Fitting a minibinder to a nitroreductase

A protein surface that mixes greasy side chains with charged and polar ones poses a double problem. A binder must cover the former closely enough to displace water, without leaving the latter buried and unpaired. Here the surface belonged to a nitroreductase from Ktedonobacterales, and the binder was a helical protein of 63 residues.

Target sequence: MSTDAISSTPPRNPPKFLNNVMKFVLASPLHSIFSKSLLLLTFTGRKSGKSFTIPLGYRQDGNTIFLFTDHKWWKNLVGNAPVTLHLKGKQVSGTAEVIEDKEVTEKELQTFLLVNPNAARAYSVTMDAAGQPDPNQLRDAARRFMHIRIHLA

Starting binder sequence: DSESDEELYDEAEDRYEEALRNYEENPSEDSEKALVIAALVLLVLEILQGRVGAFLESFFNVD

Predicted structure:
């Protein structure tokens, strides 16, 4: 019983029709409402050669975009893969860097959550009354999520 | 305020999960509409409250 509270199951995939509705909404002119908090990341699938575009929350500092995911698509970005972003209404090119160092990931996730505290729930991190992430939960999140930097051209 | 935002998001997440379960048990035009509405409410709250992460990614099938 106690191990069930720690065990993970794959997230349920939503029905395909719902995927299409959500993609349509995010592709619509209404995306301008969302553009400050979301970007669209486009990359090439390593196995299929097909182009994939996904929406992500992000942090930007100068020419570097900081992303975090617990989905396996990050494997398509290894080897400094070229990417395209739709960012703040403009399409820009960049180069992906997958960060494997968990201490770097933890530090940069901490910075991400201090700037975007409402995002903490997505990482299973509690923010305390002083606005600081719980250090044990932050460390655990850094082990579950892969961190990607995008270096803008 | 942040406590109010958490209550709204928690309620929307519960409604989405309930709507998803209902659709899976009883697929119909009505359960499809309910699921779409619940998903859109949760999406709007996720964006307006500055949340990011796994909910949005789950709609984009990349593997």
């Amino acid at each position: 019983m106690s191990t069930d509270a720690i065990s993970s199951t794959p997230p349920r995939n939503p029905p395909k029709f719902l995927n299409n509705v959500m993609k349509f909404v995010l592709a619509s002119p209404l995306h301008s409402i969302f553009s400050k908090s979301l970007l669209l990341l486009t990359f090439t699938g390593r196995k299929s050669g097909k182009s994939f575009t996904i929406p992500l929350g992000y942090r930007q500092d100068g020419n570097t975009i900081f992303l975090f995911t617990d989905h396996k698509w990050w494997k398509n970005l290894v080897g400094n893969a070229p990417v395209t972003l739709h960012l703040k209404g403009k399409q820009v090119s960049g180069t992906a860097e997958v960060i494997e160092d968990k201490e770097v990931t933890e530090k940069e996730l901490q910075t991400f959550l201090l700037v975007n505290p409402n995002a903490a729930r997505a990482y299973s991190v509690t923010m305390d009354a002083a606005g600081q992430p719980d250090p044990n939960q932050l460390r655990d999140a850094a082990r579950r999520f892969m961190h990607i930097r995008i270096h803008l051209a | 305020d942040s406590e109010s935002d958490e209550e709204l998001y928690d309620e929307a997440e519960d409604r989405y999960e309930e709507a998803l379960r209902n659709y899976e048990e009883n697929p119909s035009e009505d359960s499809e509409k309910a699921l779409v509405i619940a998903a859109l409410v949760l999406l709007v709250l996720e964006i307006l409250q500055g949340r990011v992460g796994a909910f949005l990614e789950s709609f984009f099938n990349v593997d």

All structures and outcomes here were computed, and none was measured in a laboratory. Each candidate was made from the best design so far and compared with it. Mutations always refer to the binder.

The first candidate carried A39I in the second helix. The starting design had no reliable placement on the target, so A39 had no assignable partners. The mutation was predicted to be harmful and was dropped. The variant could not be placed either, leaving no contacts to explain the result.

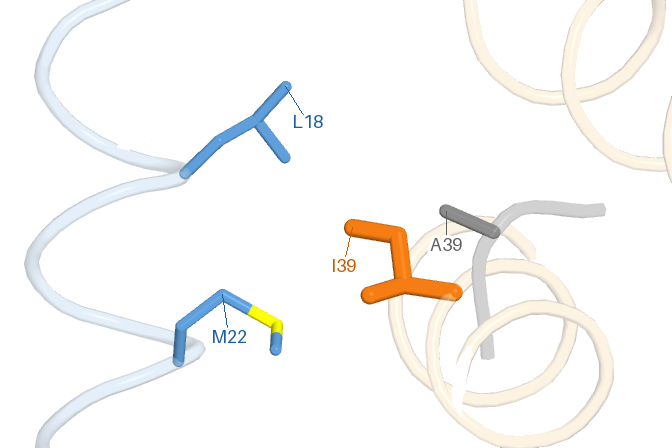
A39I near target L18 and M22, with the old side chain in gray, the new one in orange and target residues in blue. Here and below, any dashes link polar atoms that lie close in one sampled model; the description keeps to bonds found in a majority of the models.

Next came E17D+I47A+V62P, in the first helix, second helix and terminal loop, again with no known contacts to lose. Predicted to be helpful, this became the best design so far. The binder now settled into a definite position, with A47 against target I33 and F34, and P62 against target F52, I54 and W73. D17 made no lasting contact. Proline's rigid ring may have suited the aromatic patch, but no mutation could be credited alone.

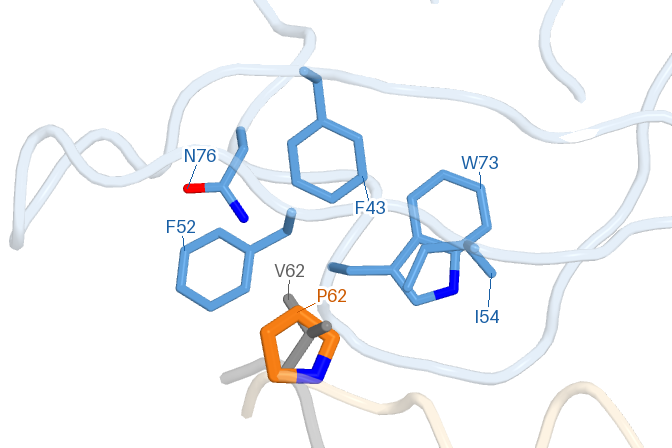
V62P near target F43, F52, I54, W73 and N76.

E13V+E32L+F59M altered several contacts at once. Binder E13 had formed a salt bridge with target R121, E32 had leaned on target F17, and F59, in the third helix, had covered target P14, L18, N19 and M22. The set was predicted to be harmful and was discarded. Its placement became uncertain, plausibly through loss of the charge pair, the aromatic ring or both.

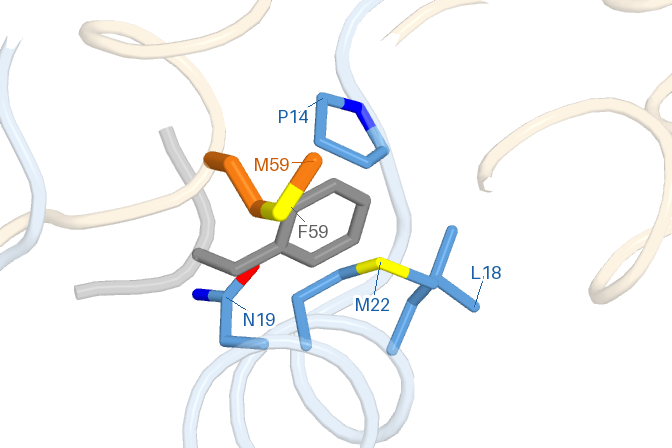
F59M beside target P14, L18, N19 and M22.

In E57Y+D63Q, the third-helix glutamate had hydrogen-bonded to target T69 and W73 while lying against target I54, L56 and H71. The terminal aspartate had touched target K72 and hydrogen-bonded to its backbone. The pair was predicted to be very harmful and was rejected. No dependable arrangement remained. A bulky tyrosine probably could not reproduce the carboxylate's hydrogen bonds, although D63Q may have contributed.

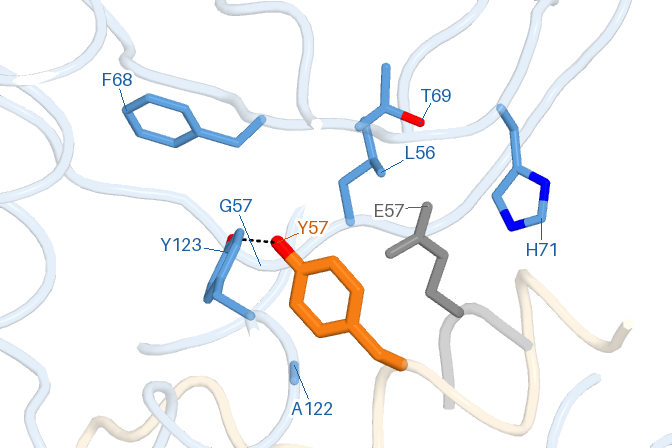
E57Y among target residues including L56, G57, T69 and H71.

D5Q+E32Q replaced acids with amides. Binder D5 had no regular partner, whereas E32 rested on target F17. The prediction was that this was harmless, but with no gain it was not adopted. Q5 grazed target N118 and Q32 stayed on F17, suggesting that this contact did not need a charge.

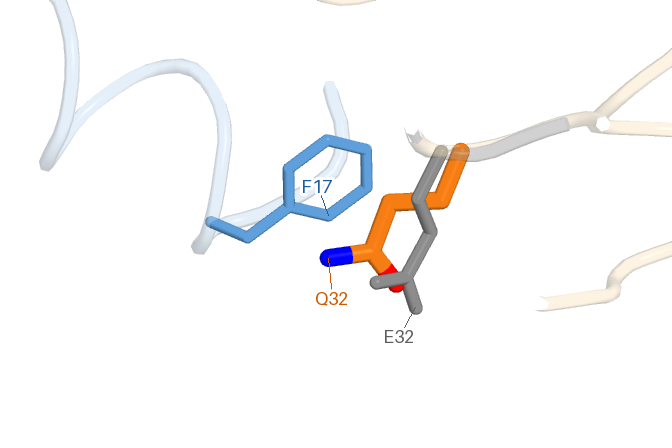
E32Q next to target F17.

The following candidate was L20W+A54P. In the first helix, L20 had touched target R12 and P15; in the third, A54 had only brushed target A122. These mutations were predicted to be harmful and were set aside. W20 reached target P11, P14 and P15, P54 pressed on A122, and binder V52 met target G57. However, binder Y16 lost target L18 and binder L35 lost target P15. The larger ring or the proline's backbone constraint may have displaced existing packing.

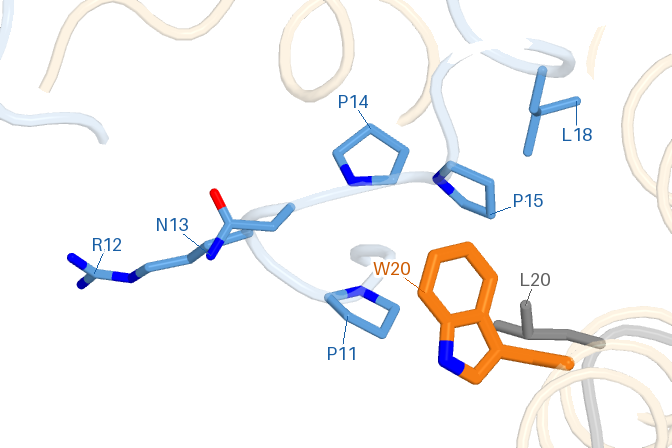
L20W along the target segment P11 to P15, with L18 also drawn.

Y23M changed a first-helix tyrosine that lay against target P15 and F17. On its own it was predicted to be very harmful, so tyrosine stayed. The variant had no convincing position on the target. Flat aromatic rings stack well against proline and phenylalanine, and a flexible methionine probably offered a poor substitute.

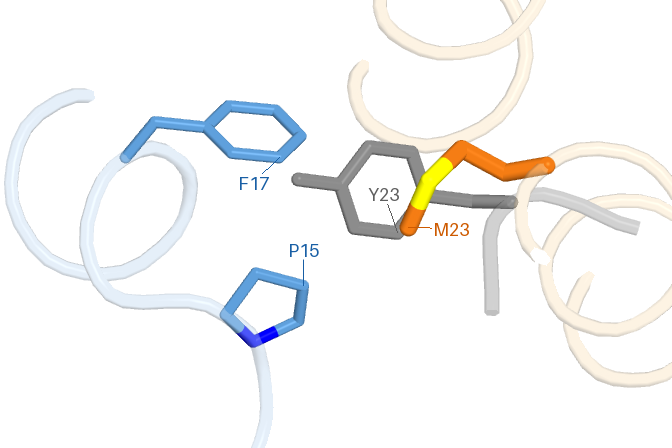
Y23M laid onto the earlier design's pose, beside target P15 and F17.

A54G removed the methyl group that brushed target A122. This too was predicted to be harmful and was not kept. The complex became ill-defined, which so faint a contact hardly explained. Alanine may instead have steadied the third helix, since glycine and the proline tried earlier both tend to disturb helices.

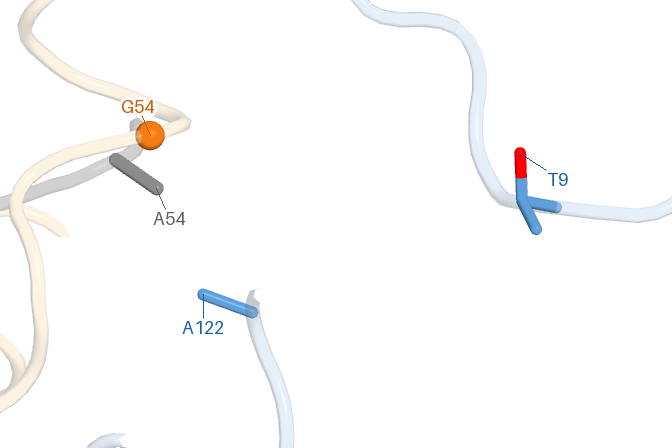
A54G near target T9 and A122.

Y16W+R51Y+A54I combined larger or more hydrophobic side chains. Binder Y16 had touched target L18, and A54 had skimmed target A122. R51, in the loop before the third helix, had rested on target N118, near the like charge of target R121. The combination was predicted to be harmful and was abandoned. It could not be placed reliably, despite removing that possible repulsion. Isoleucine also favors helices less than alanine does, but the cause was not isolated.

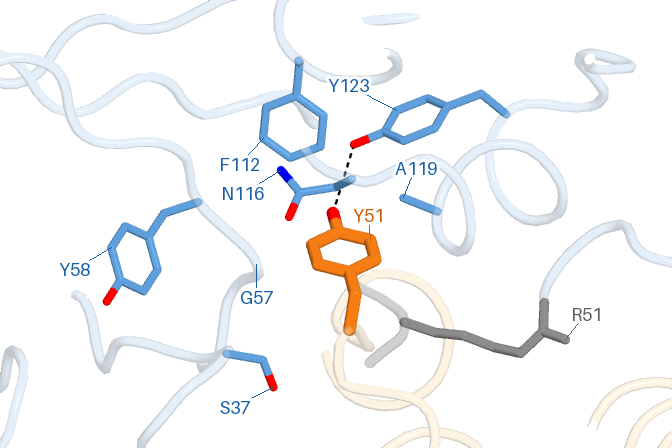
R51Y among target residues including S37, G57, N116 and A119.

In Y9F+V52G, the first-helix tyrosine had lain against target R121. The loop valine had touched target F112, A119 and Y123 and shared a backbone hydrogen bond with target G57. The pair was predicted to be helpful and was carried forward. F9 still met R121 and G52 kept the backbone bond, although the valine's packing vanished, binder L20 left target R12, and binder G50 lost its bond to target N116. These contacts did not explain the gain. Glycine may have relaxed the loop, but Y9F could also have been responsible.

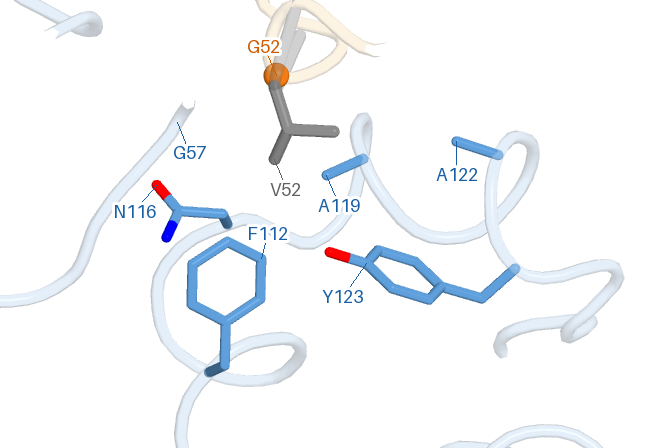
V52G near target G57, F112, N116, A119, A122 and Y123.

E32Q+V36I concerned the second helix, where E32 touched target F17 and V36 touched target F17 and V21. This candidate was predicted to be helpful and became the best design so far. Both new residues kept the same partners. Isoleucine's extra carbon plausibly filled the hydrophobic contact better, especially as E32Q had made no apparent difference alongside D5Q, but V36I was never tested alone.

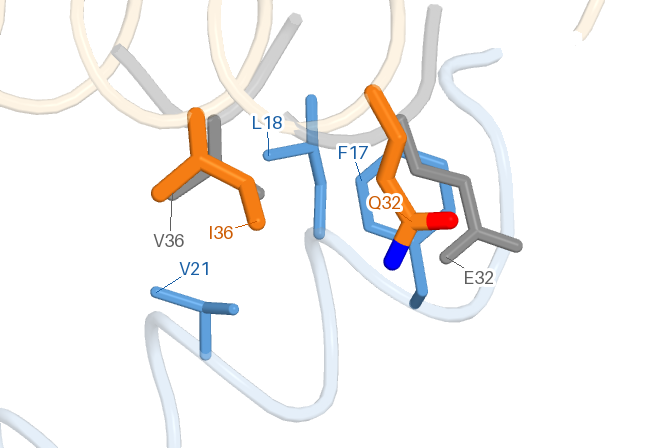
V36I and E32Q beside target F17, L18 and V21.

Then came E24D+F59L. Binder E24, in the first helix, had formed a salt bridge with target R12, and F59 had covered target P14, L18, N19 and M22. The prediction was very harmful, and the pair was discarded. The shorter D24 had no stable partner, while L59 retained only P14 and M22. Binder L40, V44 and A47 gained contacts, but binder F9, L20 and E57 lost target R121, P15 and I54 respectively, suggesting that the whole binder had shifted.

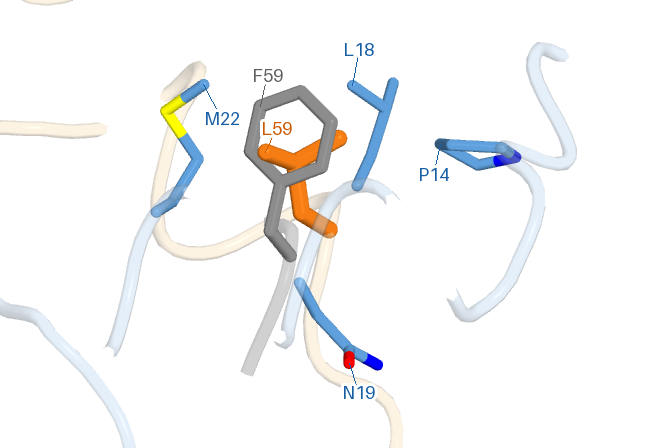
F59L, from the E24D+F59L candidate, with target P14, L18, N19 and M22.

F59L was next made alone, replacing the same ring while leaving E24 intact. It was again predicted to be very harmful and was rejected. L59 touched only target P14. The second helix rearranged around target M22 and L26, and binder F9 and E57 again lost R121 and I54. This mutation was thus sufficient for a large predicted loss. Leucine, like methionine earlier, probably lacked the breadth to span this patch.

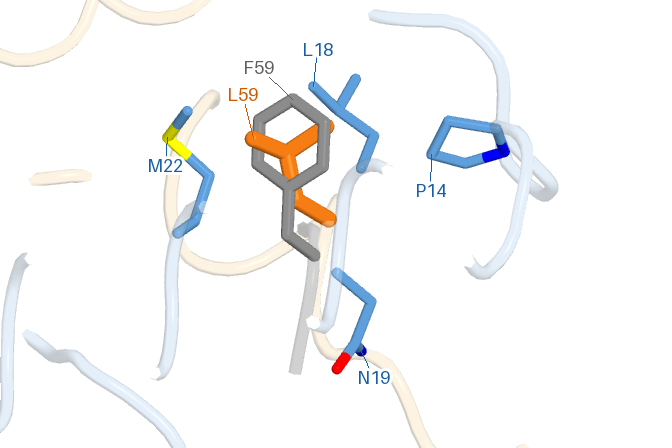
The single mutation F59L with target P14, L18, N19 and M22.

A39P+L56K involved a second-helix alanine on target L18 and a third-helix leucine on target M22 and P55. Together the mutations were predicted to be very harmful, and neither was kept. No credible complex emerged. Proline could have kinked its helix, and lysine would have brought charge into a greasy contact; either might have sufficed.

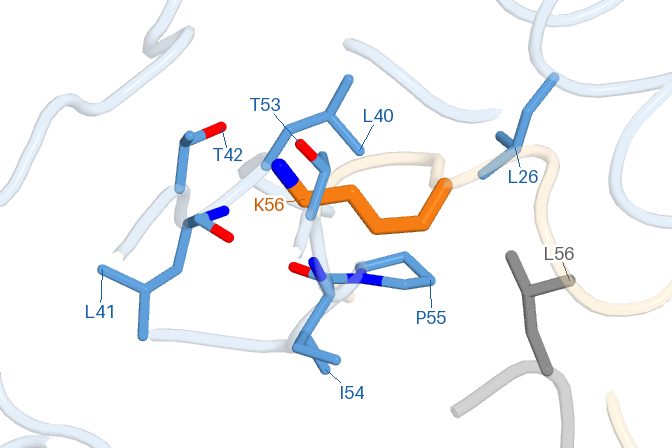
L56K laid onto the earlier design's pose, near target residues including L26, I54 and P55.

In E6K+D14E+F60L, binder E6 had paired with target R121 and D14 had grazed target I6. F60, just beyond the third helix, had spread across target M22, K23, L26, I54 and P55. This set was predicted to be harmful and was dropped. K6 and E14 found no lasting partners, L60 kept only K23 and P55, and binder G52 lost its bond to target G57. Charge reversal near the arginine and reduced hydrophobic coverage were both plausible causes.

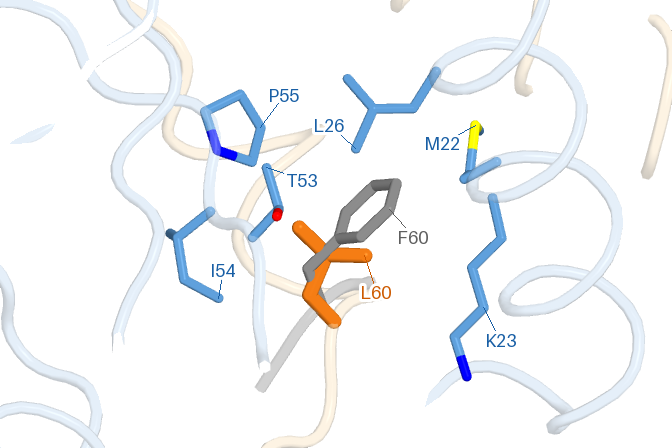
F60L among target M22, K23, L26, T53, I54 and P55.

V41T added a hydroxyl at a second-helix position with no persistent target contact. It was predicted to be harmless, and the best design so far stood. T41 also made no contact, and its valine-like shape probably left the binder little changed.

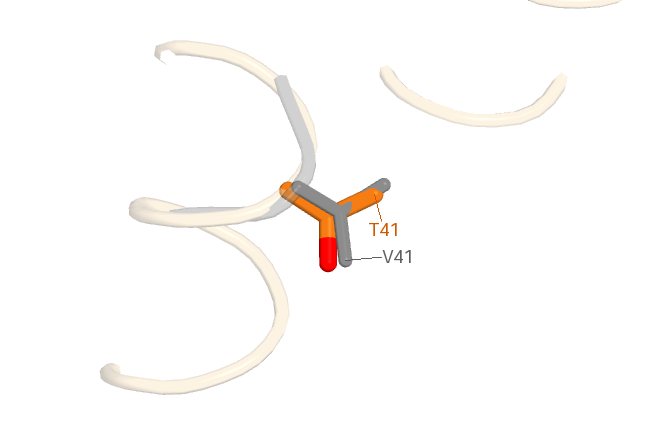
V41T, with no target residue close enough to be drawn.

D10N+F59L changed a first-helix aspartate that formed a salt bridge with target R121, along with the ring over target P14, L18, N19 and M22. Predicted to be very harmful, it was not retained. N10 still hydrogen-bonded to R121. L59 touched P14 and M22 and made a backbone hydrogen bond to N19, but no longer reached L18. The second helix gained contacts, while binder N61 lost target H71. F59L alone could account for the result, so the cost of D10N remained unknown.

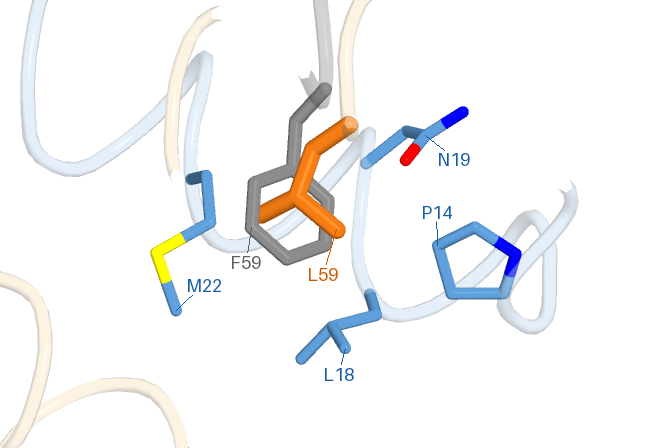
F59L, from the D10N+F59L candidate, with target P14, L18, N19 and M22.

D14E by itself lengthened the first-helix acid that grazed target I6. It was predicted to be harmless, without improving on the best design so far, and was left out. E14 had no steady partner, so that contact appeared dispensable. This pointed to E6K, F60L or both as the source of the earlier loss.

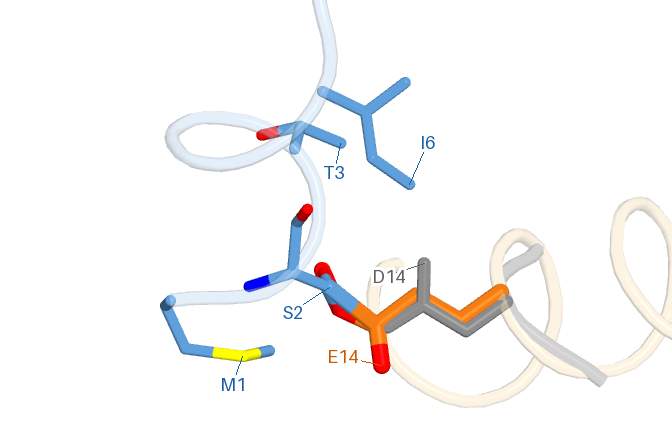
D14E near target M1, S2, T3 and I6.

L43A shortened a second-helix leucine that sat against target M22 and F34. The mutation was predicted to be very helpful and was kept. A43 still touched both residues, while binder L40 gained target V21 and M22, and binder V44 gained F34. The leucine had probably propped the helix away from the target. Some of these contacts had also appeared with F59L, but here they came without losses elsewhere.

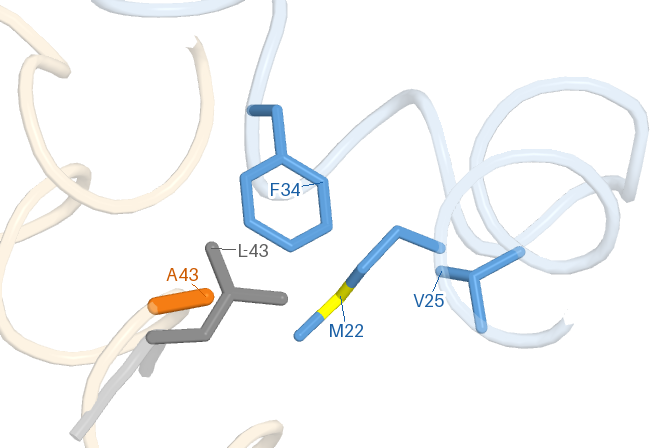
L43A beside target M22, V25 and F34.

That candidate was the best overall. It carried Y9F+E17D+E32Q+V36I+L43A+I47A+V52G+V62P and was predicted to be far better than the start, with a confidently modelled interface.

Final binder sequence: DSESDEELFDEAEDRYDEALRNYEENPSEDSQKALIIAALVLAVLEALQGRGGAFLESFFNPD

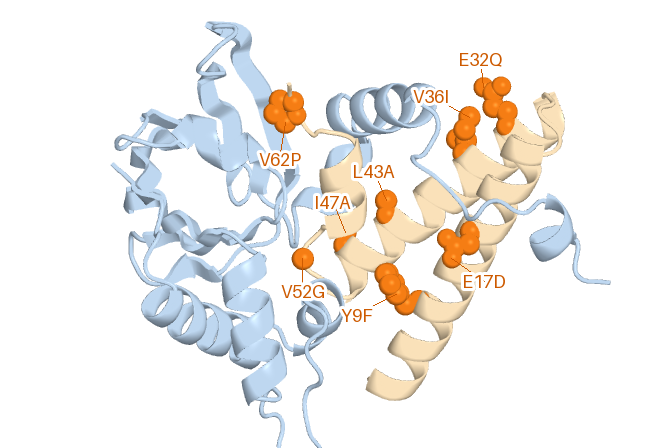
The whole final complex, with the target in pale blue, the binder in pale orange and side chains that differ from the start as orange spheres.

Taken together, the predictions favored broad hydrophobic coverage of the target from P14 to F34. The clearest needs were for aromatic rings at binder position 23, against target P15 and F17, and position 59, against target P14, L18, N19 and M22. Binder L56 and F60 extended that coverage toward target P55, and P62 met target F52 and W73. Along the second helix, the favored pattern placed aliphatic residues such as I36, L40 and V44 among small alanines at 39, 43 and 47, with the best evidence for smallness at 43.

Around this core, the favored design offered binder E6, D10 and E13 to target R121, binder E57 to target T69 and W73, and the backbone of binder G52 to target G57, though their separate contributions were not established. Binder positions 14 and 41 tolerated conservative changes. The predictions argued against giving up the key aromatic rings, replacing A54 or adding bulk at 43 and, less certainly, against prolines within the helices, charge in the hydrophobic core or a lysine facing target R121.